Redesigning a nanobody against the toxin RelE

The binder covers a largely helical face of RelE, an addiction module toxin from Alphaproteobacteria. This surface combines a stretch rich in alanines, a hydrophobic patch and scattered charged side chains. All structures here are modelled, and every effect on binding comes from computation rather than experiment.

Target sequence: MPEVVFGPAARVEIAEAAAWYEARRAGLGEAFVAEIDHIVGRMKSNSRQFPVLHRGIRRALLRHFPYGLFFLIHPDVIHVLACFHSSRDPRGWRERG

Starting nanobody: QVQLVESGGGVVQPGRSLRLSCAASGSLSGFITIGWYRQAPGKQRELVASIFIDVGLINYADSVKGRFTISRDNSKNTMYLQMNSLKPEDTAVYYCYAQPELTPESGRLKMYFYWGQGTQVTVSS

The two are predicted to dock like this:
């Protein structure tokens, strides 16, 4: 089973978004992270189910939040590079890969 | 299990300063983010300032840049918010918060949000 590793930029982005949602309503930030956790499970089961967008970087879209996880697949590791709001400039994650 | 307790709030005149403290009942090592939110009457909670501990990044809301400074003392498990040049618009309940590190152990992420009880800051002439 591949290990999923969150890069430092992705960790910051997830924490910022989760805190923002939790400040809106108690429990909403926890729900945001729970969707990410669900996607991590899907990545471990079948990472190739998510479409490639740029130079091997794949995107997994959250269902109930306008965010995407951007990641690369390596032999024993899935490296999550970014967690971007759908309206954010894609150059920010394209340059990480 | 971490409990956060704010102190240092009060009533001050515009242009004055206050220093808020947030004491943690346990170690803040292993947390990714600590910081301050505030909520004015009739408004939603908004970010004031945050520290991303392991990355060393500090973030401020535009409305407080240049006036407020967030800091921490690791030896005391305490963080501070120095609030200078206070304005009536800064009147709010100030909450400290903390987020534990993201750990995808056993295919599950857990993130708990720890919030203090809040401390009132009132800026009025």
């Amino acid at each position: 089973m591949p290990e999923v590793v969150f890069g430092p930029a992705a960790r910051v982005e997830i924490a910022e978004a989760a805190a923002w949602y939790e400040a809106r309503r108690a429990g909403l930030g926890e729900a945001f992270v729970a969707e990410i956790d669900h996607i991590v499970g899907r990545m471990k089961s079948n990472s190739r189910q998510f479409p490639v967008l740029h130079r091997g970087i794949r995107r997994a879209l959250l269902r109930h939040f306008p965010y995407g996880l951007f990641f690369l697949i390596h032999p024993d590791v899935i490296h999550v590079l970014a967690c971007f709001h759908s309206s954010r400039d894609p150059r920010g994650w394209r340059e990480r890969g | 299990q971490v409990q956060l307790v704010e102190s240092g709030g009060g009533v001050v005149q515009p242009g004055r300063s206050l220093r808020l403290s947030c004491a943690a009942s346990g170690s803040l090592s292993g947390f990714i983010t600590i910081g301050w939110y505030r909520q004015a009457p009739g408004k939603q909670r908004e970010l004031v300032a945050s520290i991303f501990i392991d990355v060393g990044l500090i973030n401020y809301a535009d409305s407080v840049k240049g006036r407020f400074t967030i800091s921490r003392d690791n030896s005391k498990n305490t963080m501070y918010l120095q609030m200078n040049s206070l304005k009536p618009e800064d009147t709010a309940v100030y909450y400290c918060y903390a987020q534990p590190e993201l750990t995808p152990e056993s295919g599950r992420l857990k993130m708990y949000f720890y919030w203090g009880q809040g401390t009132q800051v009132t800026v009025s002439s």

Numbering is sequential along each chain, with no antibody scheme applied. Each variant makes one swap in the nanobody and is compared with the parent sequence, meaning the best design so far.

1. Problem: Binder T33, in CDR1, only grazes target A15. What does T33L do? Solution: Computed binding goes up, and L33 joins the parent sequence. The leucine lightly touches target A15 and A19, while binder Q99 shifts its packing from A15 to A19. A nonpolar side chain may suit these alanines better, though such faint contacts explain little.

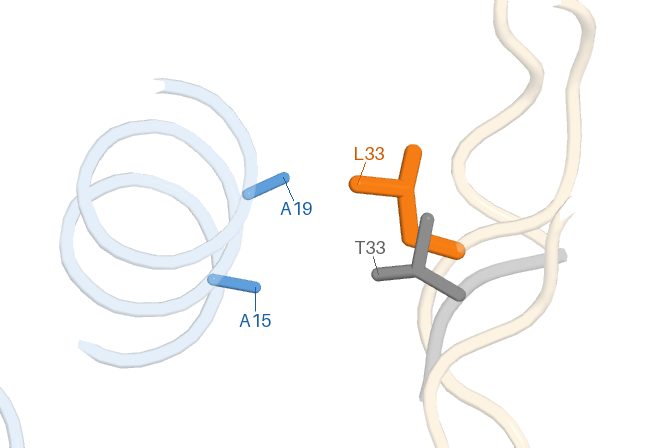
T33L beside target A15 and A19, with the old side chain gray, the new one orange and target residues blue. Each close-up shows one of several predicted models, with close polar atoms joined by dashes; the text counts only contacts that most of the models share.

2. Problem: Binder F113, in CDR3, lies against target A18, E22, G29 and E30. How does F113H fare? Solution: Computed binding goes down sharply, so F113 stays. The variant cannot be placed reliably on the target. Histidine's smaller, more polar ring probably covers this surface poorly.

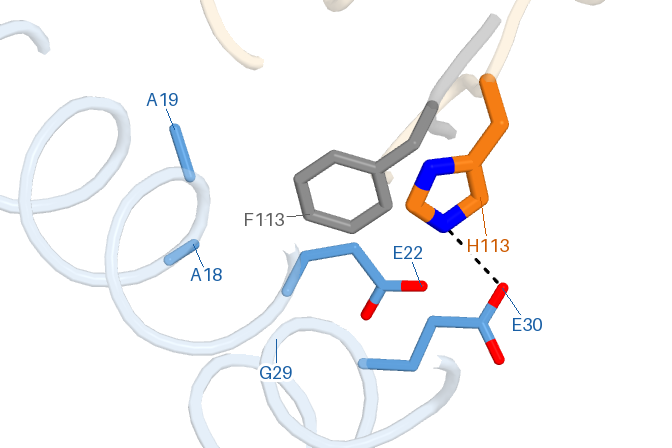
F113H with target A18, A19, E22, G29 and E30.

3. Problem: What if F113I puts a branched hydrocarbon where the ring meets target A18, E22, G29 and E30? Solution: Computed binding goes far down, and the swap is dropped. Isoleucine touches target A19 and E22 but loses the ring's other partners. A new salt bridge from binder D54 to target R11 does not compensate, which suggests that the ring's reach matters.

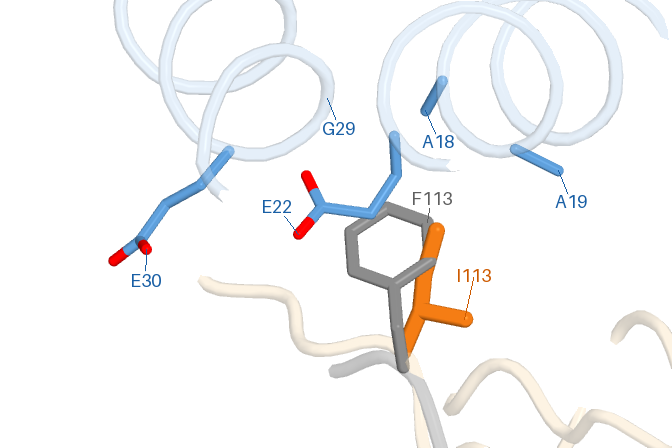
F113I with target A18, A19, E22, G29 and E30.

4. Problem: F113Y adds a hydroxyl to the ring lying on target A18, E22, G29 and E30. What follows? Solution: Again computed binding goes down steeply, and the parent sequence stands. No dependable complex emerges. The site may lack room or a bonding partner for the hydroxyl.

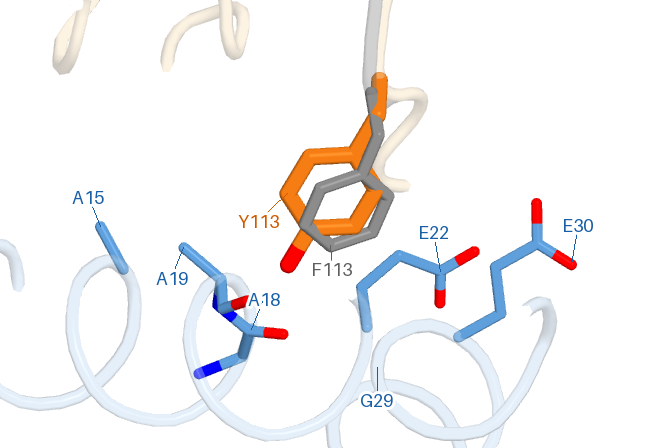
F113Y with target A15, A18, A19, E22, G29 and E30.

5. Problem: In the parent sequence, CDR3 residue E101 just brushes target R11. What is the effect of E101P? Solution: Computed binding goes down a long way, so E101 is kept. The variant's placement is uncertain. Proline removes a charge that formed a salt bridge with R11 in the starting design, and it may also distort the loop.

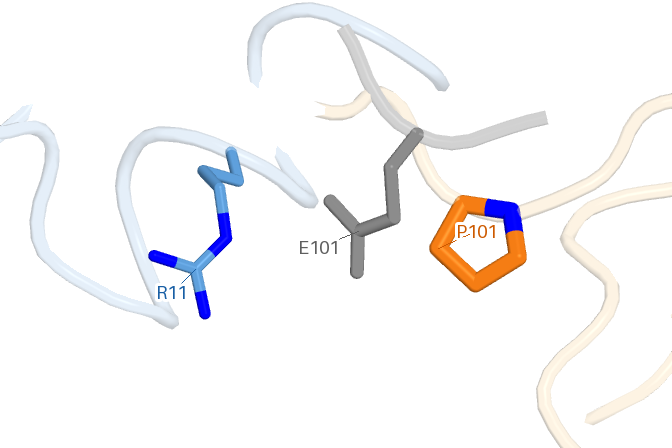
E101P near target R11.

6. Problem: Binder Q99, in CDR3, hydrogen bonds to the backbone of target A15 and rests on A19. What happens with Q99S? Solution: Computed binding goes down, and Q99 remains. Serine keeps no lasting contact with the target, and binder I32 loses A15. The side chain is probably too short to reach the helix.

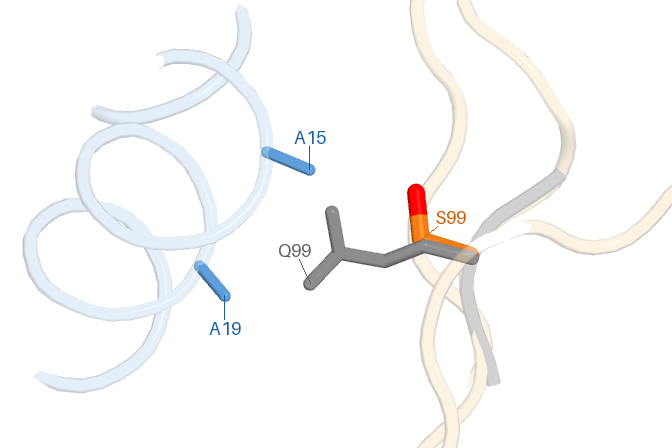
Q99S with target A15 and A19.

7. Problem: How does F113L, with its flexible nonpolar side chain, compare with the ring against target A18, E22, G29 and E30? Solution: It sends computed binding far down and is set aside. The binder has no reliable modelled position. As with isoleucine, hydrophobicity alone appears insufficient.

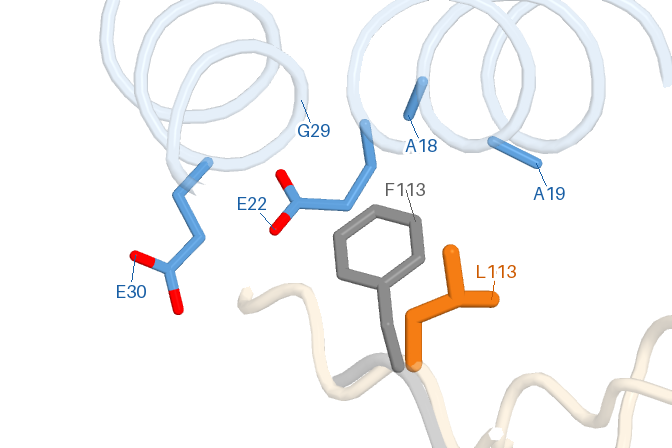
F113L with target A18, A19, E22, G29 and E30.

8. Problem: F113V places a compact side chain at the position touching target A18, E22, G29 and E30. Which way does computed binding move? Solution: It goes down heavily, leaving F113 in place. No trustworthy arrangement is found, and valine likely cannot span the surface that the ring covers.

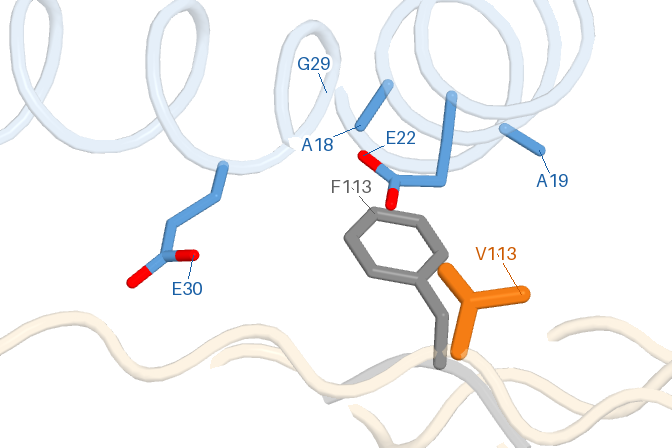
F113V with target A18, A19, E22, G29 and E30.

9. Problem: Q99N shortens by one carbon the amide that bonds to target A15 and leans on A19. What results? Solution: Computed binding goes down, so glutamine is retained. Asparagine only skims both alanines, and the backbone hydrogen bond is gone. Together with serine, this points to length as the requirement.

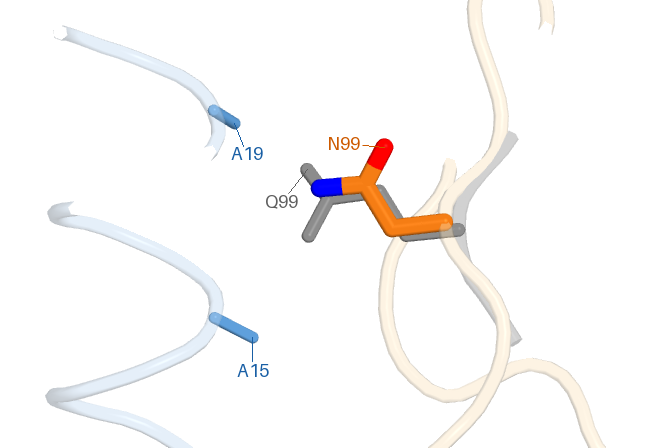
Q99N with target A15 and A19.

10. Problem: Binder N59, in CDR2, makes glancing contact with target E16. What does N59I bring? Solution: Computed binding goes down sharply, and the swap is discarded. The complex is no longer predicted with confidence. Isoleucine may sit poorly beside a carboxylate, but the faint original contact does not explain so large a loss.

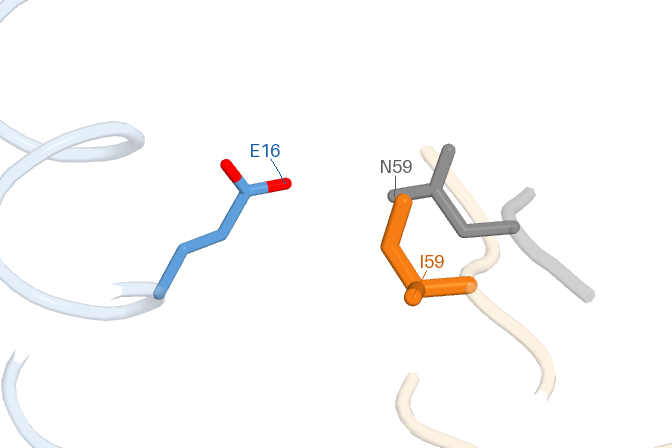
N59I near target E16.

11. Problem: What does the small, polar side chain of F113T do in place of the ring on target A18, E22, G29 and E30? Solution: Computed binding goes far down, and phenylalanine stays. This variant also lacks a credible placement. Threonine offers neither the breadth nor the nonpolar face that the site seems to need.

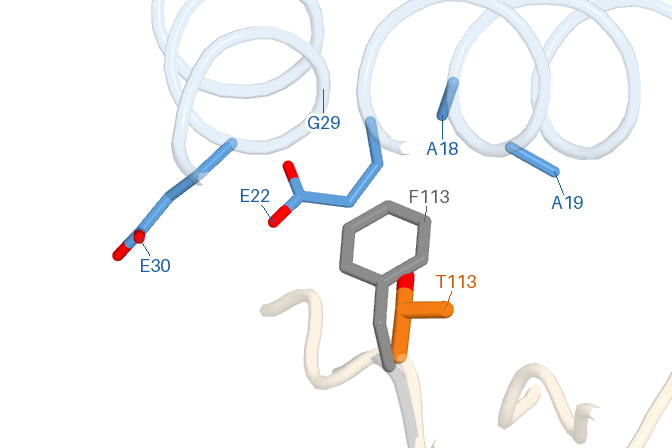
F113T with target A18, A19, E22, G29 and E30.

12. Problem: Binder F52, in CDR2, presses against target V12 and E16. How does F52V turn out? Solution: Computed binding goes up, and V52 is carried forward with L33. Valine keeps V12 and gives up E16, which binder L33 now contacts. Binder I32 also reaches V12, and Q44 settles against target R24. Removing the bulky ring may let neighbouring residues sit closer to the helix.

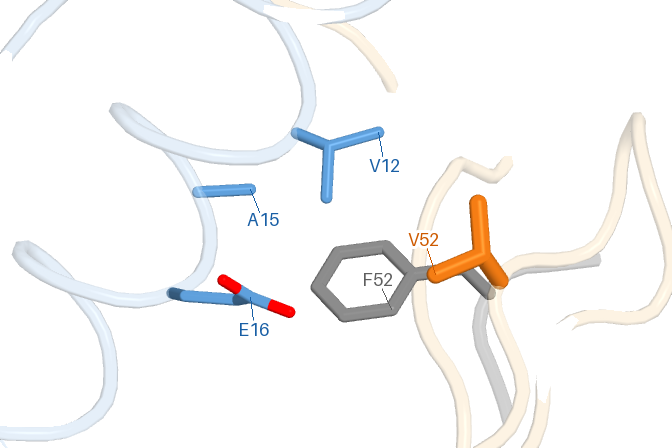
F52V with target V12, A15 and E16.

13. Problem: Binder E101 now forms a salt bridge with target R11. What comes of E101Y? Solution: Computed binding goes down steeply, so E101 is retained. Tyrosine lies against R11 but cannot pair with its charge. Proline also removes the acid, so the negative charge is probably what counts.

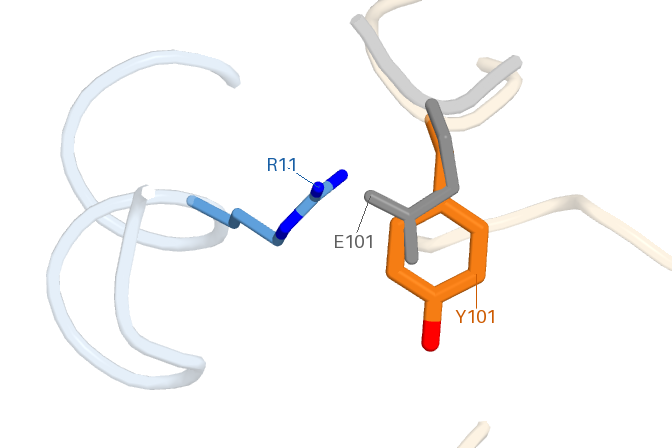
E101Y beside target R11.

14. Problem: Binder L109, in CDR3, nestles against target F6 and D37, and its backbone hydrogen bonds to D37. What does L109F change? Solution: Computed binding goes down by a wide margin, and leucine stays. Phenylalanine touches target V33 and D37, but the F6 contact and the hydrogen bond disappear. The larger ring may push the loop out of position.

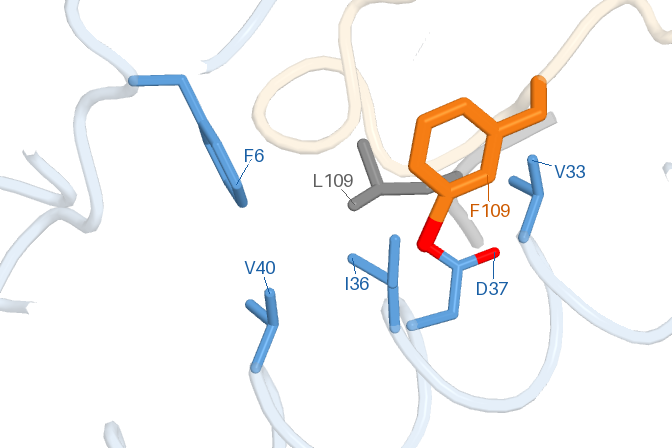
L109F with target F6, V33, I36, D37 and V40.

15. Problem: Binder L33 now rests on target A15 and E16. Where does L33Y lead? Solution: Computed binding goes far down, and the parent sequence keeps L33. Tyrosine contacts target A19 instead, as does binder Y97, while binder I32 loses A15 and F113 loses A19. The ring seems too bulky and likely disturbs its neighbours.

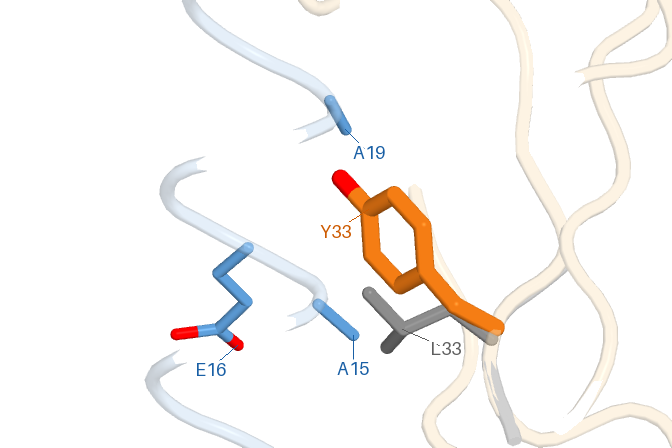
L33Y with target A15, E16 and A19.

16. Problem: Binder P104, in CDR3, has no persistent contact with the target. What does P104K do? Solution: Computed binding goes up, and K104 enters the parent sequence. The lysine lies near target K44, a like charge that should repel it, so its own contacts do not explain the gain. Binder W115 newly meets target A23, and removing proline may let the loop settle differently.

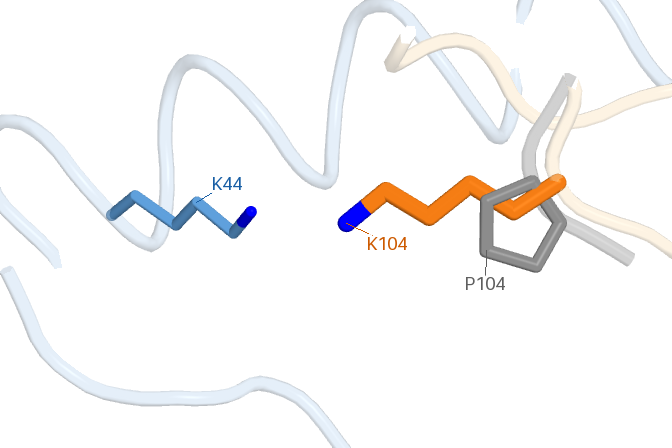
P104K near target K44.

17. Problem: Binder P100, also in CDR3, lightly touches target A15. What about P100T? Solution: Computed binding stays about level, and P100 is kept. Threonine makes no consistent target contact, and binder F113 loses A19. This position seems to contribute little directly.

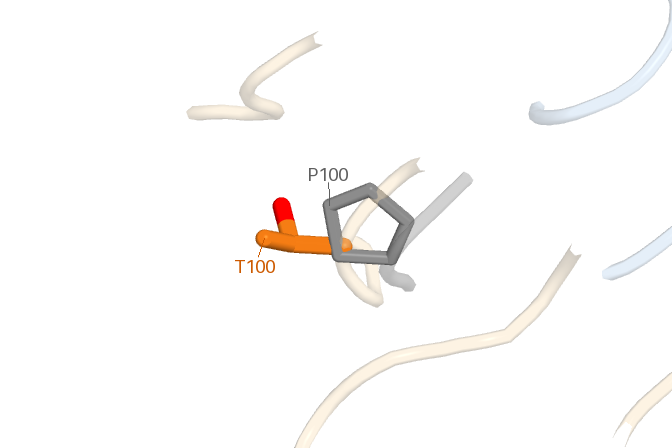
P100T, with no target residue close enough to be drawn.

The best design combines T33L, F52V and P104K. Its computed binding is far above that of the start, and its interface is predicted with confidence.

Final nanobody: QVQLVESGGGVVQPGRSLRLSCAASGSLSGFILIGWYRQAPGKQRELVASIVIDVGLINYADSVKGRFTISRDNSKNTMYLQMNSLKPEDTAVYYCYAQPELTKESGRLKMYFYWGQGTQVTVSS

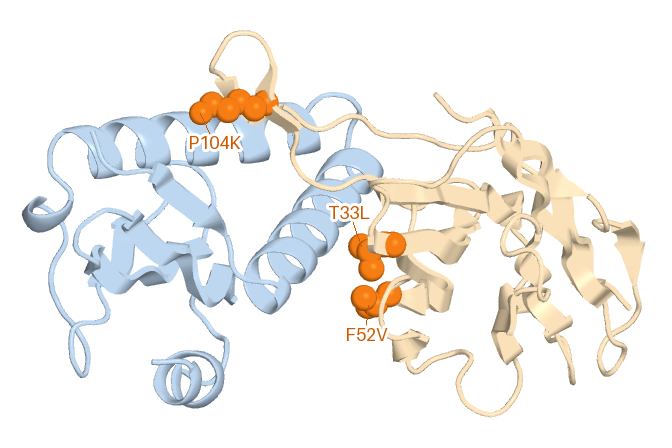
The final complex, with the target pale blue, the binder pale orange and side chains that differ from the start as orange spheres.

For this target, the predictions favor a binder anchored through CDR3. They call for phenylalanine at 113 across target A18, A19, E22, G29 and E30, leucine at 109 against F6, D37 and V40, and glutamate at 101 opposite R11. Position 99 does best with glutamine, long enough to reach target A15 and A19. In the other loops, modest aliphatic side chains are preferred: leucine at 33 against target A15 and E16, and valine at 52 against V12. Lysine at 104 and asparagine at 59 are favored for less clear reasons. The modelled salt bridge from binder R108 to target D37 and the framework contacts with target A23 and R24 add support, though no swap tests them. The predictions argue against replacing F113, shortening Q99, removing the charge at 101, putting isoleucine at 59, or placing aromatic rings at 33, 52 or 109.